Side-chain requirements for a nanobody directed at MazF

A protein surface that mixes aliphatic side chains with glycines and charged groups poses a problem of balance: a partner has to cover the nonpolar parts without stripping water from charges it cannot compensate. The site considered here was such a patch, formed from strands and loops of the mRNA interferase MazF of the Rhizobium/Agrobacterium group. The binder was a 112-residue nanobody (VHH). All structures and binding effects described below were computed, and none was measured.

MazF sequence: MKRGDVVTVILSSDLGKPRPAVVVQTDSMTESQLRTLLVCPITSFSSGPSIFRVPVEPTSTNGLKLQSEVMVDKISPASRQRIGDVIGTFDDVTMRRVERSMALALGFAG

Starting nanobody sequence: EVQLVESGGGLVQAGGSLRLSCVASGIDFDLDIAAWYRQPPGNERDWVATILGDDTYYADSVKGRFTVSRDNAKNTLYLQMNSLEPEDTATYYCWDFDTNIWGQGTLVTVSS

Structure prediction before any mutation:
């Protein structure tokens, strides 16, 4: 499991409904003894334009089935126990957009 | 090879009940984190219920009417469906979280 992988997660905010998410933490944290991973959940519901939402089209490599958005504004810890198999991975272009959105959300870009 | 096989579907009158089963097979396979989904005719697959260890979760449309449970000795997931409505008509699928494997589905038809 690496940064940019798309996984299925069950987050407590989703009341038990499984959903896709992208792993956004550095790989050394994933390889550590920490019990959680930082993920951004992915939704097929559009909330309108936002710099904290990254639109993503489904591809055979990313494992998504519908036009989706990465919800950077909802970055969350997920328990390793509640992270399923890798279903795909994002390309570098998509991950760069996610990274820029995270930098804005966390106040690093200005 | 891990397989999930659903059964228990059929035709039932509105207000009736059905119990679906999902039998898991494979080495060291359990259904610790598993879910039921349903696909109404001509529509997309919708989430119905999740079992996560000892906790259970339900979509709003089935809450209070459906109960998900597991029998670890039989490697079987159940969905008890009560007070069935015509809107519950769908093919029901079980899904295993750890393996991301789907069953082939069992059809439930609720007549008015």
């Amino acid at each position: 499991m690496k940064r940019g992988d798309v996984v299925t997660v069950i987050l407590s905010s989703d009341l038990g409904k499984p959903r896709p998410a992208v792993v956004v933490q550095t790989d050394s944290m994933t390889e550590s003894q920490l019990r959680t991973l930082l993920v951004c959940p992915i939704t097929s519901f559009s909330s309108g334009p936002s710099i904290f939402r990254v639109p993503v089209e489904p591809t055979s490599t990313n494992g998504l089935k519908l036009q989706s958005e990465v919800m950077v504004d909802k970055i969350s810890p997920a328990s390793r126990q509640r992270i399923g198999d890798v279903i795909g991975t994002f390309d570098d272009v998509t991950m760069r957009r996610v990274e820029r959105s995270m930098a804005l959300a966390l106040g690093f870009a200005g | 090879e891990v397989q999930l096989v659903e059964s228990g579907g059929g035709l039932v009158q509105a207000g009736g009940s059905l119990r679906l089963s999902c039998v898991a097979s494979g080495i060291d396979f359990d259904l610790d984190i598993a879910a039921w989904y349903r696909q109404p005719p001509g529509n997309e697959r919708d989430w119905v219920a999740t079992i996560l260890g000892d906790d259970t979760y339900y979509a709003d449309s089935v809450k209070g009417r459906f109960t998900v449970s597991r029998d670890n000795a039989k490697n079987t997931l159940y969905l008890q469906m009560n007070s069935l409505e015509p809107e519950d008509t769908a093919t029901y699928y079980c899904w295993d979280f750890d393996t991301n494997i789907w069953g082939q589905g069992t059809l439930v038809t609720v007549s008015s």

Residues were numbered sequentially along each chain, not by an antibody convention. Each mutant was made from, and compared with, the best design so far, called the template. The first template was the starting nanobody, which could not be placed reliably on MazF.

Mutant 1 carried L52->Q in CDR2 and gave a predicted loss of affinity. The mutation exchanged a hydrocarbon side chain for a polar amide. Neither form of the nanobody had a well-defined position on the target, so the loss could not be traced to a contact, and the mutation was dropped.

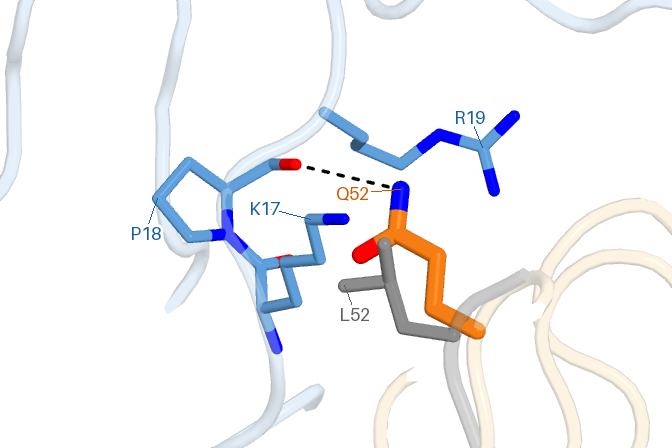
L52->Q near target K17, P18 and R19, with the old binder laid onto the new pose; close-ups show the old side chain in gray, the new one in orange and target residues in blue. In every panel, a dashed line is a polar contact in that particular model; the text goes by what most predictions agree on, which may be fewer bonds.

Mutant 2 combined T50->F in CDR2 with F97->N in CDR3 and was expected to reduce affinity. One position gained an aromatic ring while the other gave one up. With the binding mode uncertain both before and after, neither change could be singled out, and the starting sequence remained the template.

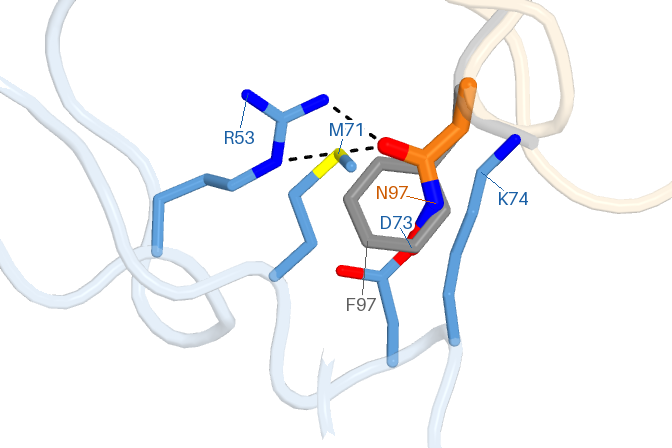
F97->N near target R53, M71, D73 and K74, with the old binder laid onto the new pose.

With T99->Q in CDR3, mutant 3 showed a predicted loss. Glutamine offered a longer, more flexible polar side chain than threonine, but the complex remained poorly defined and supplied no structural explanation. T99 was retained.

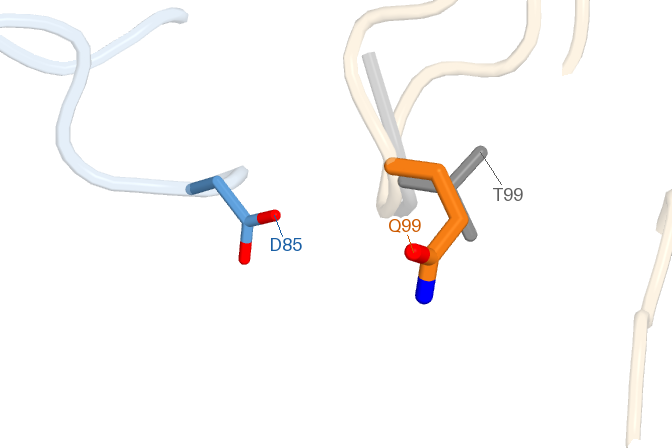
T99->Q, shown with target D85.

Mutant 4 introduced A34->I in CDR1, and the modelled interface improved. The nanobody could now be placed on MazF, although I34 itself made no persistent contact with it. The effect was therefore probably indirect, perhaps because the larger side chain filled space within the nanobody and steadied the neighbouring loops. This mutant became the template.

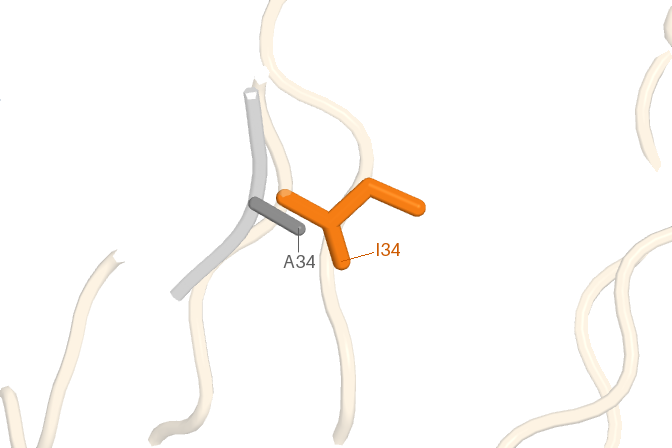
A34->I, with no target residue close enough to be drawn.

In mutant 5, L52->I in CDR2 was expected to enhance affinity. Leucine had rested against target R82, whereas isoleucine kept that contact and also reached target I10. The two side chains are isomers, so shape was the likely cause: in this template, branching nearer the backbone apparently fitted better between I10 and R82, whose side chain has a nonpolar stem. The mutation was carried forward.

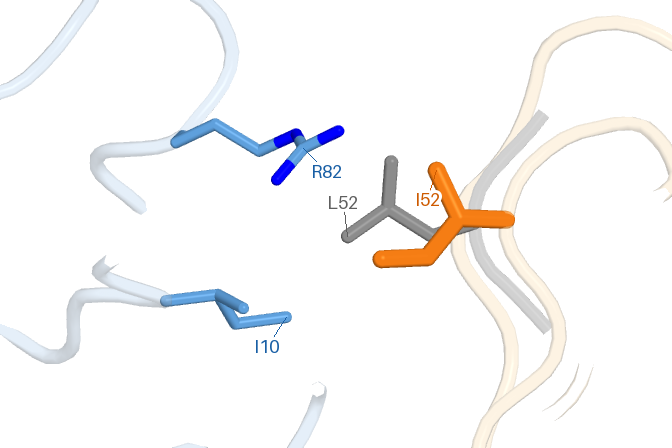
L52->I beside target I10 and R82.

Mutant 6, F97->R in CDR3, produced a large predicted loss. The phenylalanine had lain across target T8, V9 and I10 on one side and R82, I83 and G84 on the other, bridging a strand and a loop. With arginine, the binding mode could no longer be resolved. A positive charge was probably ill suited to this largely nonpolar footing, particularly next to target R82. The template kept F97.

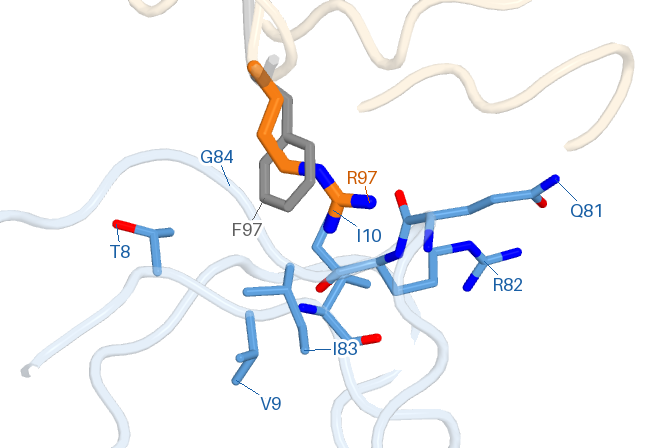
F97->R laid onto the earlier pose, with target T8 to I10 and Q81 to G84.

Mutant 7 paired I33->V in CDR1 with Y57->L in CDR2, and the modelled interface deteriorated sharply. In the template, I33 had touched target I10, and the ring of Y57 had covered target L15 and G16. Both replacements were smaller, and the mutant lacked a dependable position on MazF. Reduced surface coverage was a plausible cause, though the share of each mutation was unknown. Neither was kept.

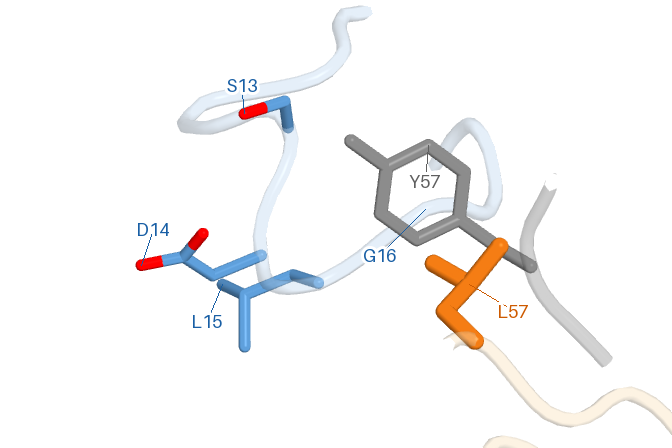
Y57->L near target S13, D14, L15 and G16.

For mutant 8, N100->I in CDR3, the result was a predicted loss. Asparagine had lain against target D85, while isoleucine lay against target I87 instead. Pairing two aliphatic side chains might have seemed favourable, but it apparently did not make up for removing a polar neighbour from the aspartate. N100 stayed in the template.

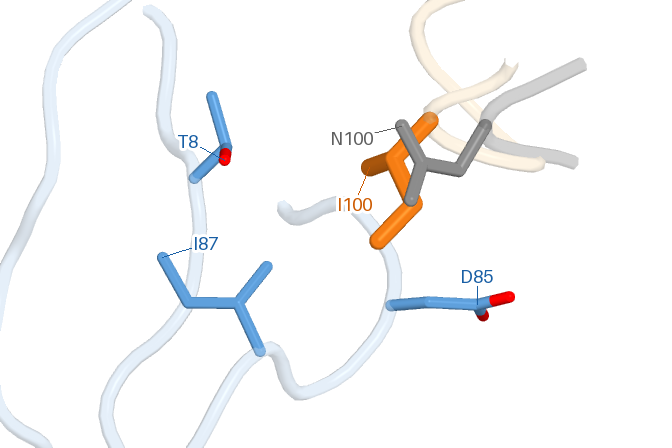
N100->I with target T8, D85 and I87.

Mutant 9 carried F97->T in CDR3 and was expected to reduce affinity greatly. The ring's contacts with target T8 to I10 and R82 to G84 gave way to an ill-defined complex. Threonine is uncharged, so charge alone could not account for the sensitivity of this position. A short, partly polar side chain was probably unable to fill the space between the two target segments. The mutation was discarded.

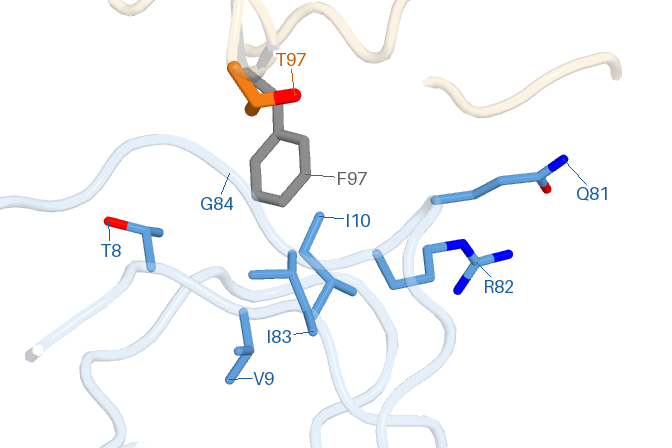
F97->T laid onto the earlier pose, with target T8 to I10 and Q81 to G84.

Mutant 10 joined D32->R in CDR1 to F97->L in CDR3 and yielded a predicted gain. Residue 32 had no lasting contact with MazF in either form. L97 preserved the contacts with target T8, R82, I83 and G84 but gave up those with V9 and I10. Elsewhere, binder I33 met target R82 and binder T50 met target G16, while binder N100 left target D85. Leucine seemed to supply enough nonpolar bulk while allowing the nanobody to settle slightly differently, but its effect could not be separated from the charge reversal at 32. Both mutations entered the template.

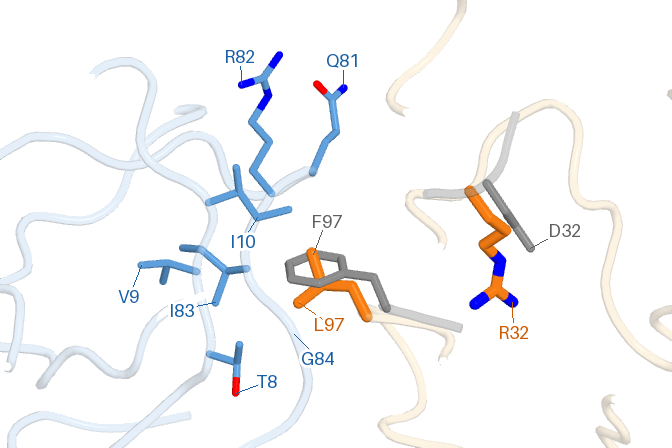
D32->R and F97->L, with target T8 to I10 and Q81 to G84.

In mutant 11, F29->L and D30->G were made together in CDR1, and the modelled interface improved. Neither position engaged the target consistently before or after, so contacts did not explain the result. A change in loop conformation or the removal of a negative charge may have contributed. The pair was carried forward.

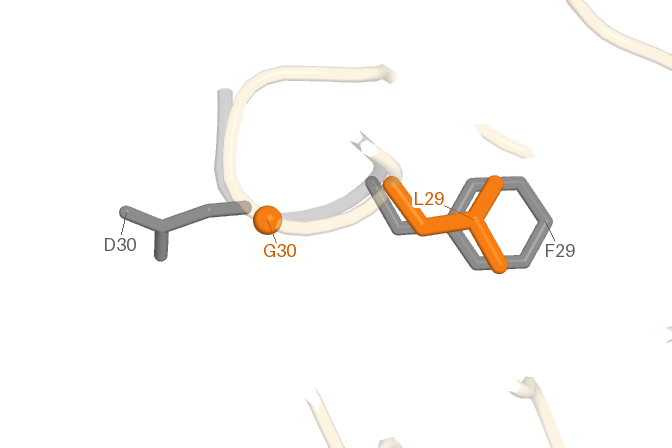
F29->L and D30->G, with no target residue close enough to be drawn.

Mutant 12, with I52->T in CDR2 and W95->Q in CDR3, suffered a large predicted loss. I52 had been seated against target I10 and R82, and the indole of W95 against target T8 and P18. Both mutations substituted smaller, more polar groups, and no reliable binding mode remained. Loss of hydrophobic contact was the likely reason, although either position could have dominated. The template was unchanged.

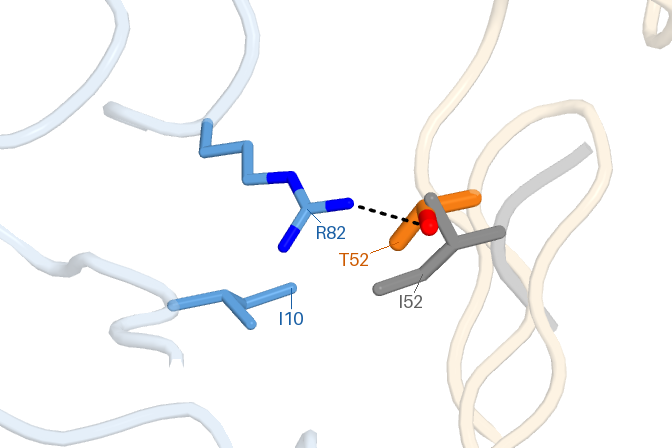
I52->T beside target I10 and R82.

Mutant 13 contained L97->R and D98->Q, both in CDR3, and was expected to reduce affinity severely. In the template, L97 contacted target T8, R82 and G84, while D98 only grazed target I83, G84 and D85. The mutant could not be positioned with any certainty. Arginine at 97 had already caused a large predicted loss by itself, which made it the likelier culprit and left the effect of Q98 undetermined. Both were set aside.

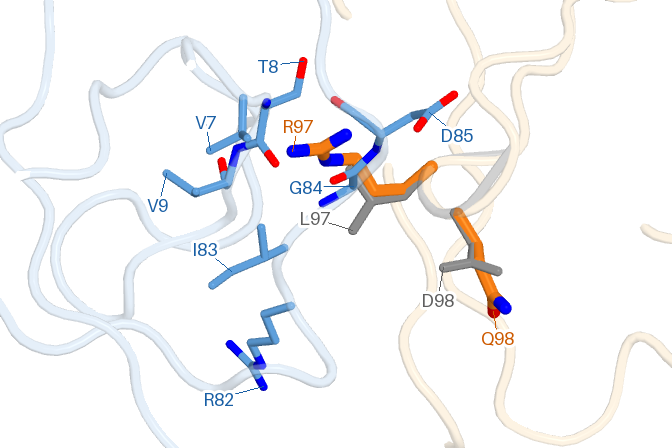
L97->R and D98->Q laid onto the earlier pose, with target V7 to V9 and R82 to D85.

With D55->K in CDR2, mutant 14, the modelled interface deteriorated markedly. D55 had made no regular contact with MazF, yet the charge reversal left the complex without a settled arrangement. Direct contacts offered no explanation; the aspartate may have supported the CDR2 turn or a favourable distribution of charge. D55 was retained.

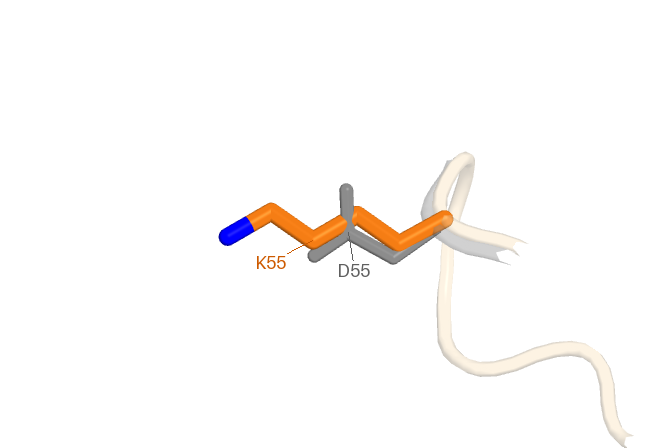
D55->K laid onto the earlier pose, with no target residue close enough to be drawn.

Mutant 15 combined I52->L in CDR2 with D98->K in CDR3, for a predicted gain. The restored leucine contacted target I10 and R82, as isoleucine had. Whereas D98 had merely brushed target I83 to D85, K98 lay against D85, formed a salt bridge with it and shared a backbone-to-backbone hydrogen bond with it. Binder N100 also came into contact with target I87. Replacing a like charge near D85 with an opposite one was the most plausible source of the gain, although the two mutations were not separated. This mutant became the template.

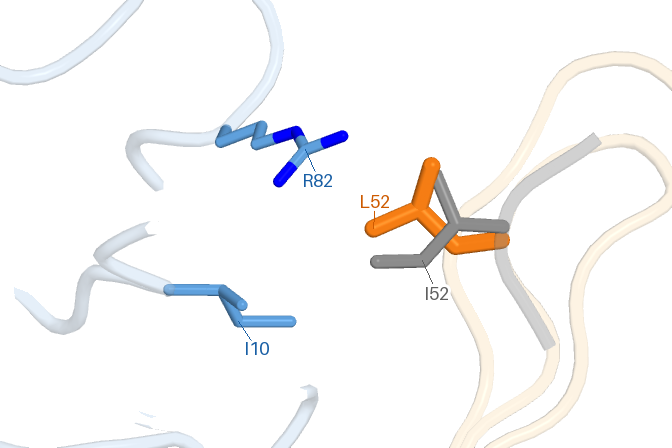
I52->L beside target I10 and R82.

In mutant 16, K98->Y in CDR3 was expected to reduce affinity. Tyrosine only skimmed target I83, G84 and D85. The salt bridge and backbone hydrogen bond disappeared, as did the contact between binder N100 and target I87. This single change supported a direct role for the lysine, whose charge pairing may also have held the CDR3 backbone against the target. K98 was kept.

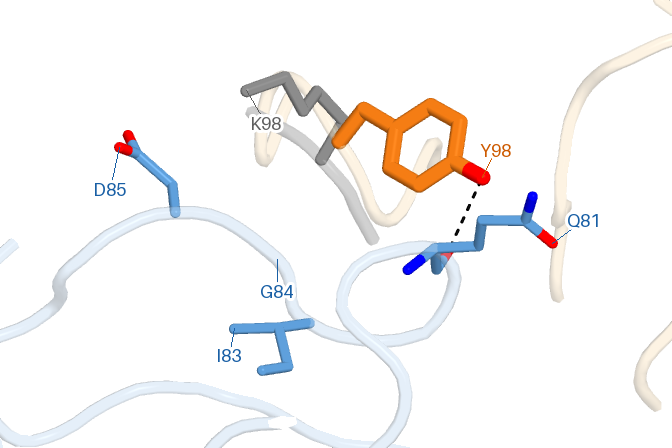
K98->Y with target Q81, I83, G84 and D85.

Mutant 17, N100->S in CDR3, left the predicted affinity essentially unchanged. Asparagine had rested on target I87, whereas the shorter serine made only glancing contact with target T8 and I87. That contact therefore appeared to contribute little, and the template kept N100.

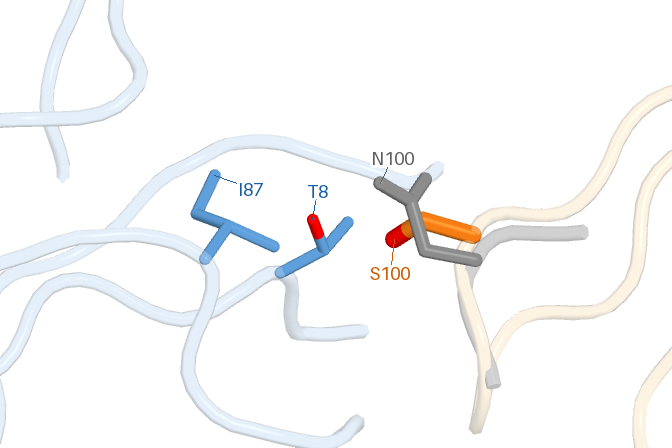
N100->S with target T8 and I87.

The best design overall was mutant 15, which showed a large predicted gain over the starting nanobody and a confidently modelled interface. It carried F29->L, D30->G, D32->R, A34->I, F97->L and D98->K, with position 52 back at its original leucine.

Final nanobody sequence: EVQLVESGGGLVQAGGSLRLSCVASGIDLGLRIIAWYRQPPGNERDWVATILGDDTYYADSVKGRFTVSRDNAKNTLYLQMNSLEPEDTATYYCWDLKTNIWGQGTLVTVSS

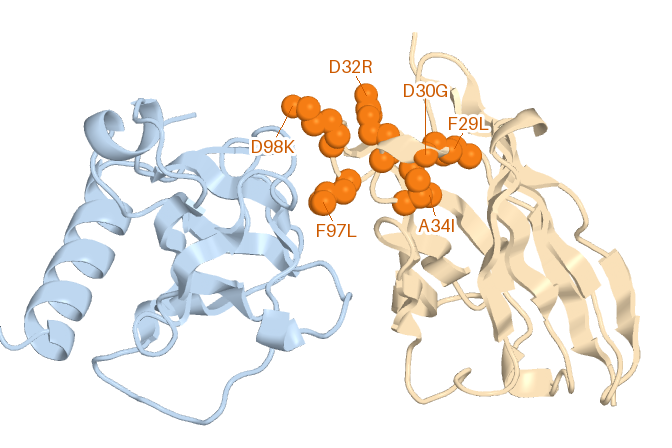
The final complex, with the target in pale blue, the binder in pale orange and side chains that differ from the start as orange spheres.

Taken together, the predictions favoured a hydrophobic centre with a charge pair at its edge. Binder position 97, set against target T8, I10, R82 and G84, called for a bulky nonpolar side chain such as leucine or phenylalanine. Position 52 suited leucine or isoleucine against target I10 and R82, with binder I33 also meeting R82. Lysine was preferred at 98, where it paired with target D85, while the peripheral position 100 accepted either asparagine or serine.

Aromatic residues completed the modelled interface: binder W95 covered target T8 and P18, Y57 covered target L15 and G16, and framework W47 covered target G16, K17 and P18. Beside them, binder T50 formed a hydrogen bond to the backbone of target G16. None of these four was tested by a single mutation, so their individual importance remained uncertain.

The predictions disfavoured arginine or small polar residues at binder position 97, polar residues at 52, tyrosine in place of K98, isoleucine at 100, and the paired reductions in size at 33 and 57 or at 52 and 95. Away from the contact surface, they favoured I34 and the altered CDR1 and argued against lysine in place of D55, so residues that did not touch MazF could not be assumed free to vary.